Biochemist: What is the target?

Structural biologist: An SseB family protein from a Gammaproteobacteria bacterium, possibly just one domain of it. The site combines strands, their neighbouring loops and a short stretch of helix.

Biochemist: The target sequence is: MSTENSIDLNELLNQAHQGELEVDAFMSQFLQTQIFMPVTDPKDSDDSAPIGFQKSDKAVPLTLDTGEGFQVMILFSDPQQSKAFLQGFPEYTGGFIAEVPWMLERLGEGMGFSLNPNNENGIDFDPETVRQLLTLHQKQSQQS

The starting design, a 64-residue minibinder, is: SNLPGVSREELRRFFREARRELRENPERREEIMERYLRRFEEMTGLGPERAAPIFEFLLPHFRR

Here is the predicted structure of the unmutated complex.
């Protein structure tokens, strides 16, 4: 029986939403999950572009201003969860599955993220909670 | 930015009014939501497909 290769993020979110999971347990398990990150289609970038061309501009994550003094990256537990939201964002035709810690490293300073926005199981993470996740991740890496 | 041409202050006032009206008139939620969504479209110039997910996302966020 494979025991720790992956955690089902949709089940984790449902447990958290139903009050069946303590916050610390949620954060610890969430750090071991993957998310879908919508990005712009790299059609405008030529993969054969000369050295020095800005390859980092190929895939730009979707962000929204919250009006609370910070921006959030828009993320989903899987590509299916993104379909309704992305109907209004046709330039975001790409995406990839990323480990949560990797995603946290891509957040800009002072950013949060919104996981499954507009869905019943959605959770928003402000910059303070992001810092807590990064601290917890660092502690877990030191203990292993 | 995904919210062109609208100041943060205008958005804050707009969503504050929307939330107040929803709080005071829970039985009219669907009518109020549609009315404020259409106003959001007009204010932002966004097409309906983009306006809807942004409006729904921002409604609980402009609290301060």
């Amino acid at each position: 029986m494979s025991t720790e290769n992956s955690i089902d993020l949709n089940e984790l979110l449902n447990q958290a939403h139903q009050g069946e999971l303590e916050v610390d347990a949620f954060m610890s398990q969430f750090l071991q999950t993957q998310i879908f990150m919508p990005v712009t289609d790299p059609k405008d970038s030529d993969d054969s572009a000369p050295i020095g061309f800005q390859k980092s501009d190929k895939a730009v994550p979707l962000t929204l201003d919250t009006g609370e003094g910070f921006q959030v990256m828009i993320l989903f537990s899987d590509p299916q969860q993104s379909k309704a939201f992305l109907q209004g964002f046709p330039e975001y035709t790409g995406g990839f599955i990323a480990e949560v810690p990797w995603m946290l490293e891509r957040l800009g300073e002072g950013m949060g993220f919104s996981l499954n926005p507009n869905n019943e199981n959605g959770i928003d993470f402000d910059p303070e909670t992001v810092r807590q996740l990064l601290t917890l991740h660092q502690k877990q890496s030191q203990q292993s | 930015s995904n919210l062109p041409g609208v100041s943060r202050e205008e958005l804050r006032r707009f969503f504050r009014e929307a939330r107040r009206e929803l709080r005071e008139n829970p039985e009219r939620r669907e009518e109020i939501m549609e009315r404020y969504l259409r106003r959001f479209e007009e204010m932002t110039g966004l097409g309906p497909e983009r306006a809807a997910p942004i409006f729904e996302f921002l409604l609980p966020h402009f609290r301060r």

How do they meet?

Structural biologist: Mainly through the binder's third helix and the tail after it, which lie against target residues including L64, T66, V72, F85, F89, N118 and D124. All structures here are models, and every verdict on binding is predicted from them rather than measured. Each variant is compared with its parent, the best design so far.

Biochemist: How does F to S at position 57 stack up against the parent?

Structural biologist: Far behind in predicted binding. The binder's F57, in the third helix, rests against the target's L64, V72 and S114, and its backbone hydrogen-bonds to N118. With serine, the model finds no reliable placement for the binder. A small polar side chain probably leaves that largely hydrophobic patch uncovered.

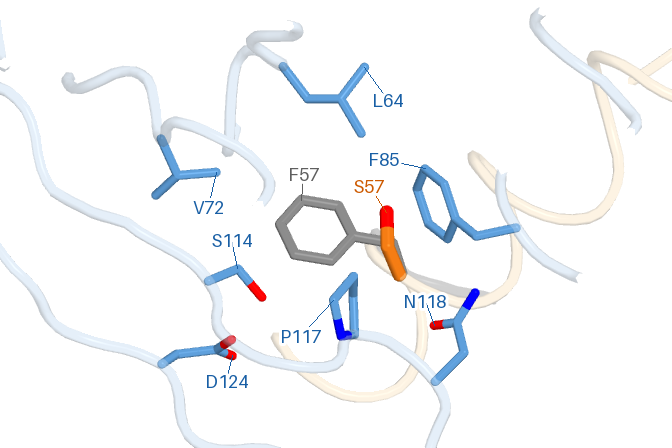
F to S at position 57, overlaid on the parent's pose near target L64, V72 and S114, with the old side chain gray, the new one orange and target residues blue. Dashes in these pictures mark polar contacts in a single prediction; some don't hold up in repeat predictions, and the text doesn't count them.

Biochemist: How does L to A at position 58 fare?

Structural biologist: Better, by prediction, so it becomes the parent. The binder's L58, in the same helix, touches the target's T66. Alanine makes no lasting contact, but the binder's F62 gains a backbone-to-backbone hydrogen bond with T66. Removing bulk may let the tail settle against that loop.

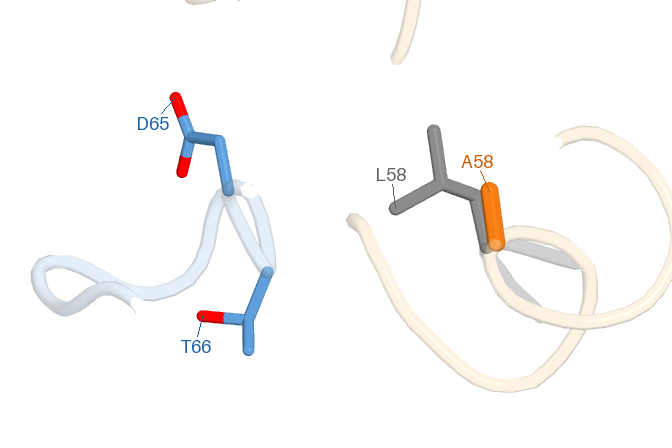
L to A at position 58, beside target D65 and T66.

Biochemist: Is N to D at position 2, with P to S at position 53, likely to hurt?

Structural biologist: Yes, the prediction is far worse. The binder's N2, in the opening loop, only grazes the target around L64, while P53 in the third helix sits against the target's F85 and F89. The variant has no dependable pose. Serine would suit those aromatic rings poorly, but the two edits cannot be separated.

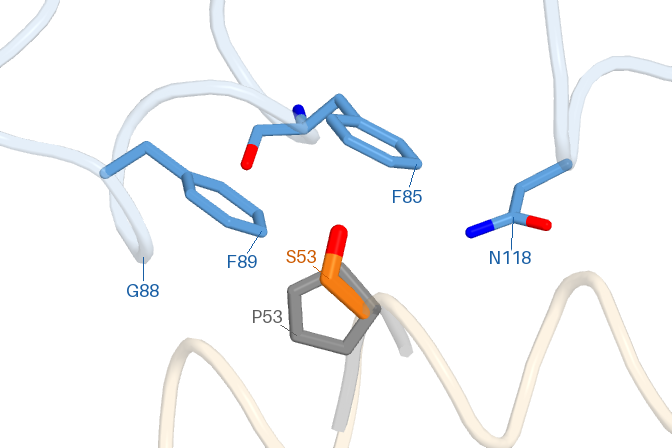
P to S at position 53, overlaid on the parent's pose near target F85, G88, F89 and N118.

Biochemist: Would F to R at position 62 mature affinity?

Structural biologist: No, it sharply erodes predicted affinity. The binder's F62 lies against the target's T66 and G67 and makes that backbone bond. With arginine, no convincing complex emerges. A flat ring may hold the tail on this loop in a way a flexible, charged chain cannot.

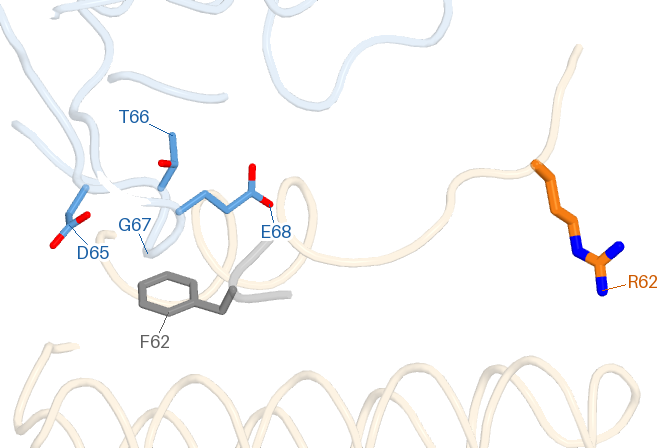
F to R at position 62, overlaid on the parent's pose beside target D65 through E68.

Biochemist: Would P to R at position 60 help or hurt?

Structural biologist: It is predicted to hurt. The binder's P60, in the tail, only brushes the target's E68. Arginine reaches N118 and hydrogen-bonds to its backbone, and the binder's F57 gains contacts. However, the binder's H61 loses the target's T66, and F62 loses both its backbone bond and its contact with G67. Proline may keep the tail shaped for that loop.

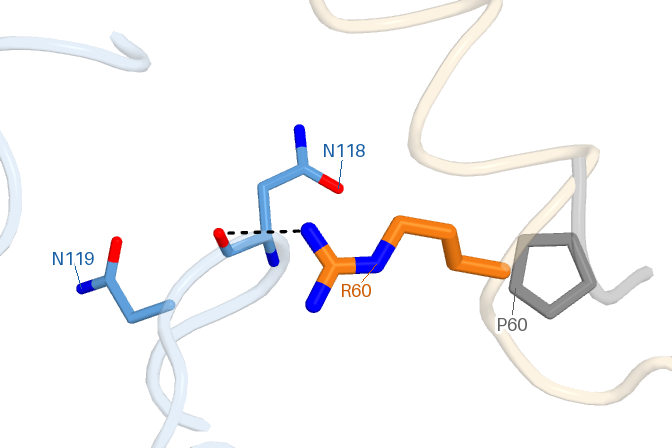
P to R at position 60, near target N118 and N119.

Biochemist: Where does E to D at position 49, with F to Y at position 62, stand against the parent?

Structural biologist: Far behind, computationally. Either acid at binder position 49, in the third helix, just skims the target's Q87 and G88. Tyrosine still lies against the target's T66 and G67, though without the backbone bond. Such small differences do not explain so large a drop, and neither edit can be singled out.

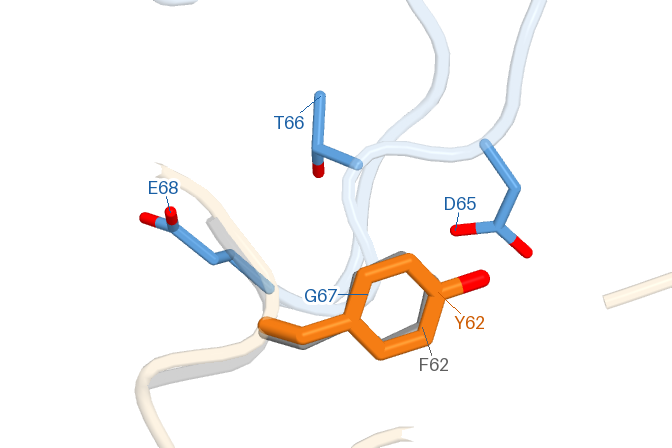
F to Y at position 62, beside target D65 through E68.

Biochemist: How does E to P at position 56 fare?

Structural biologist: Much worse in the prediction. The binder's E56 leans on the target's N118, and with proline the model cannot settle on a pose. Proline lacks a backbone NH, so it may distort the third helix right beside F57.

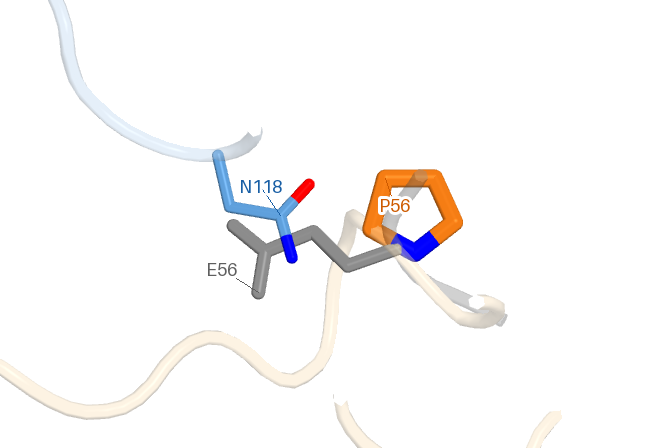
E to P at position 56, overlaid on the parent's pose beside target N118.

Biochemist: Is R to E at position 12, with P to F at position 53, likely to hurt?

Structural biologist: Yes, it is expected to hurt badly. The binder's R12, in the first helix, hydrogen-bonds to the backbone of the target's G67, and P53 meets F85 and F89. No trustworthy pose remains. Glutamate brings negative charge near an acidic loop, and phenylalanine may be too bulky. Either or both could be responsible.

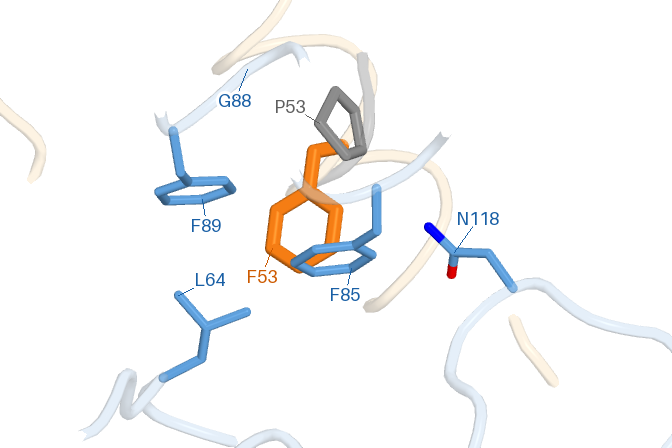
P to F at position 53, overlaid on the parent's pose near target L64, F85, F89 and N118.

Biochemist: Would F to N at position 57 mature affinity?

Structural biologist: No, predicted affinity falls steeply. The ring that covers the target's L64 and V72 is gone, and the binder again has no reliable placement. Asparagine is larger than serine but still polar, which suggests this patch needs a substantial hydrophobic group.

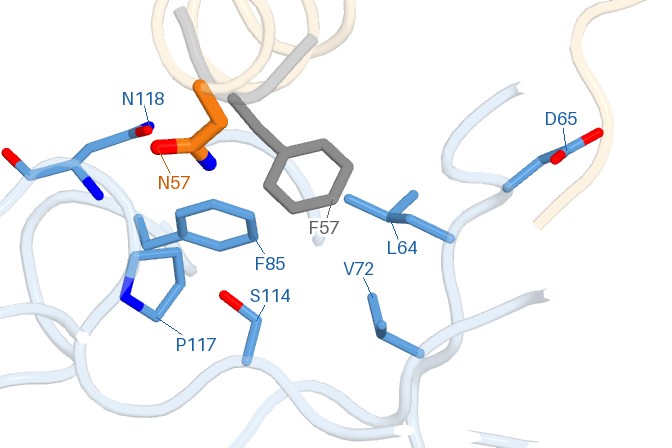
F to N at position 57, overlaid on the parent's pose near target L64, V72, F85 and P117.

Biochemist: Would E to Q at position 56 help or hurt?

Structural biologist: Neither, by prediction, so the parent stays. Glutamine keeps the contact with the target's N118 and adds a hydrogen bond to its backbone, without a clear benefit. The negative charge seems dispensable when the replacement is similar in shape and suits a helix.

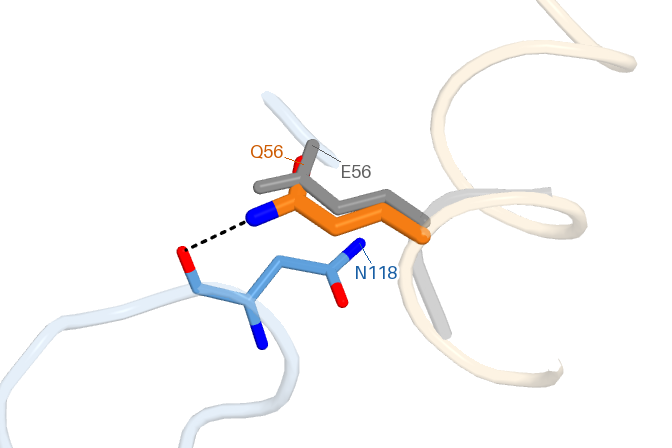
E to Q at position 56, beside target N118.

Biochemist: How does S to A at position 1 stack up?

Structural biologist: Behind the parent in modelled binding. Serine at the binder's tip grazes the target's D65, and alanine grazes D65 and Q71. These faint contacts do not explain the loss.

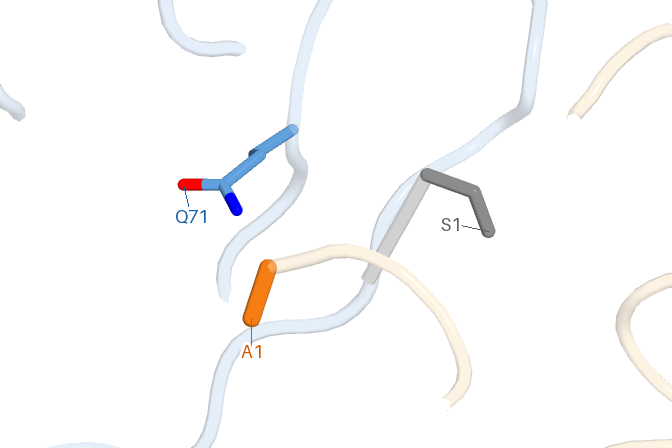
S to A at position 1 near target Q71, with the parent overlaid on the variant's pose.

Biochemist: How does E to R at position 30, with H to R at position 61, fare?

Structural biologist: It is predicted to fare better, and both edits carry forward. Binder position 30, in the second helix, has no lasting target contact either way. In the tail, H61 touches the target's T66 and hydrogen-bonds to E68 and D124. Arginine trades these for a salt bridge with D124, while the binder's F57 gains the target's P117. The bridge is a plausible cause, but both edits make the binder more positive against an acidic target, so neither gets sole credit.

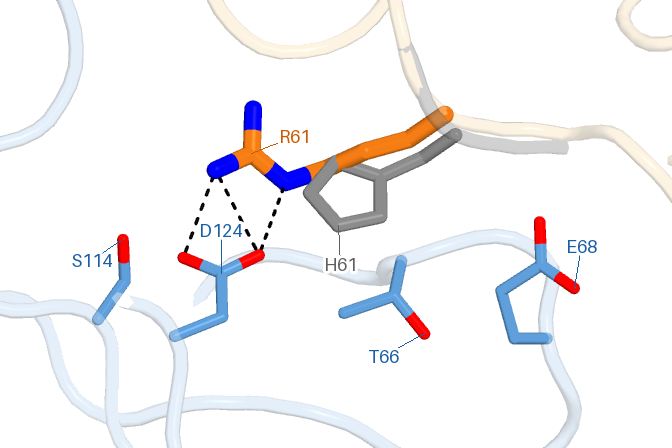
H to R at position 61, among target T66, E68, S114 and D124.

Biochemist: Is P to V at position 53 likely to hurt?

Structural biologist: No, it is predicted to help, and this becomes the parent. Valine keeps proline's contacts with the target's F85 and F89 and the backbone bond to N118, and adds G88. The binder's F57 now also reaches the target's I74 and F85, and the binder's R64 hydrogen-bonds to the backbone of target E68. A compact, branched hydrophobic group seems to seat the helix more snugly.

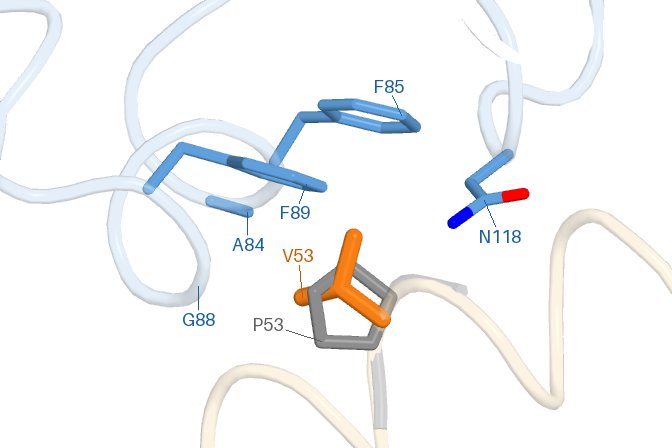
P to V at position 53, near target A84, F85, G88, F89 and N118.

Biochemist: Would R to H at position 50 mature affinity?

Structural biologist: No, it lowers predicted affinity. The binder's R50, in the third helix, lies along the target's G88 and F89, hydrogen-bonds to the G88 backbone and forms a salt bridge with E91. With histidine the pose changes, and this residue instead meets the target's L64 and the D65 backbone. Arginine's reach and charge probably help fix the orientation.

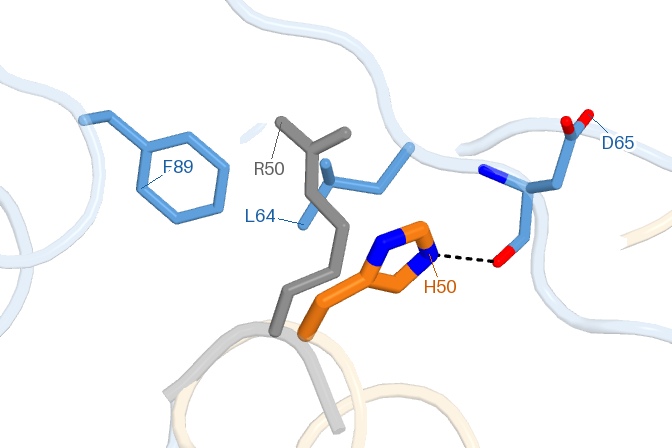
R to H at position 50 near target L64, D65 and F89, with the parent overlaid on the variant's pose.

Biochemist: Would E to I at position 49 help or hurt?

Structural biologist: It is expected to hurt greatly. The binder's E49 only skims the target's Q87 and G88, but the variant docks differently, with isoleucine against the target's F70, V72, D124 and D126. An exposed hydrophobic group may encourage a competing, poorer arrangement.

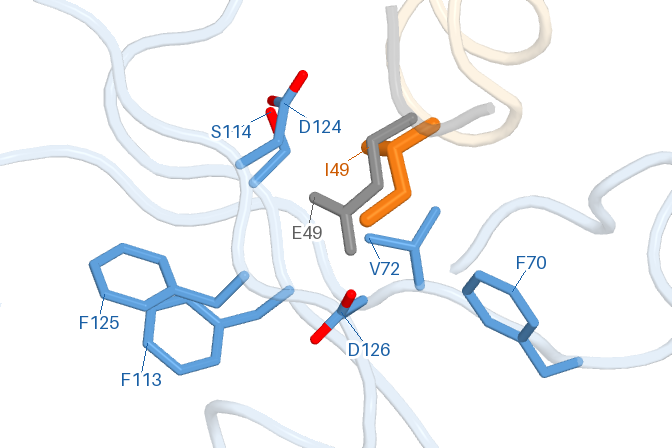
E to I at position 49 near target F70, V72, D124 and D126, with the parent overlaid on the variant's pose.

Biochemist: How does E to H at position 56, with R to Q at position 61, compare with the parent?

Structural biologist: It falls far behind in the prediction. The binder's E56 contact with the target's N118 disappears, as does R61's salt bridge with D124. In the altered pose, histidine only brushes the target's P117 and D124, and glutamine the stretch from N119 to G122. Losing the charge pair may matter, though the edits are not isolated.

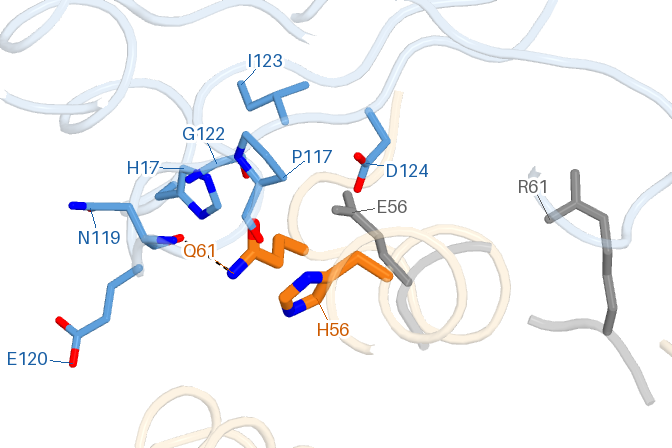
R to Q at position 61 and E to H at position 56 near target P117, N119, E120 and D124, with the parent overlaid on the variant's pose.

Biochemist: How does S to H at position 1 fare?

Structural biologist: About equally in predicted binding, so the parent stays. Serine grazes the target's D65 and Q71. Histidine lies against the target's F89 and Y92, hydrogen-bonds to Y92 and makes a backbone bond with T63. Pinning down a flexible end may cost as much as those contacts return.

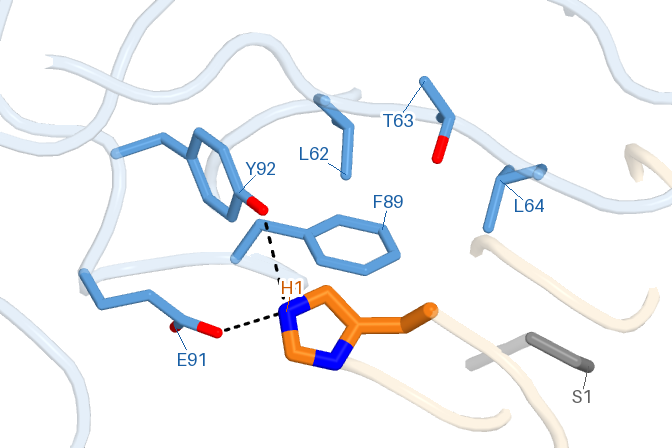
S to H at position 1 near target T63, F89 and Y92, with the parent overlaid on the variant's pose.

Biochemist: Which design is best overall?

Structural biologist: The one combining E to R at position 30, P to V at position 53, L to A at position 58 and H to R at position 61. Its modelled interface is confident, and it is predicted to bind far better than the start.

Its sequence is: SNLPGVSREELRRFFREARRELRENPERRREIMERYLRRFEEMTGLGPERAAVIFEFALPRFRR

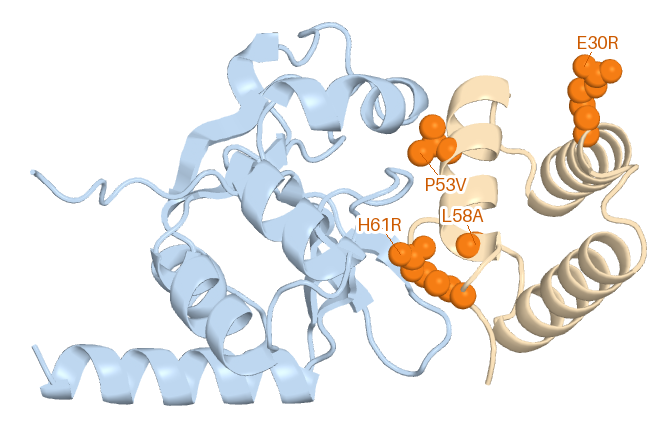
The final complex, with the target pale blue, the binder pale orange and side chains that differ from the start as orange spheres.

Biochemist: So what does this target want from a binder?

Structural biologist: The predictions favor a hydrophobic centre with positive charges around it. The binder's F57 covers the target's L64, V72, I74, F85 and P117, while compact V53 and neighbouring I54 meet the target's aromatic patch at F89. The binder's R8, R50, R61 and R64 pair with the target's D65, E91, D124 and E68, respectively, though only R50 is probed by a lone edit. Small alanine at binder position 58, proline at 60 and phenylalanine at 62 appear to keep the tail against the target's T66 loop, and position 56 accepts glutamate or glutamine.

The predictions disfavor small polar residues at binder position 57, proline at 56, histidine at 50, isoleucine at 49, alanine at 1, and arginine at 60 or 62. They also suggest that extra contacts are little use when they displace the tail or reorient the binder.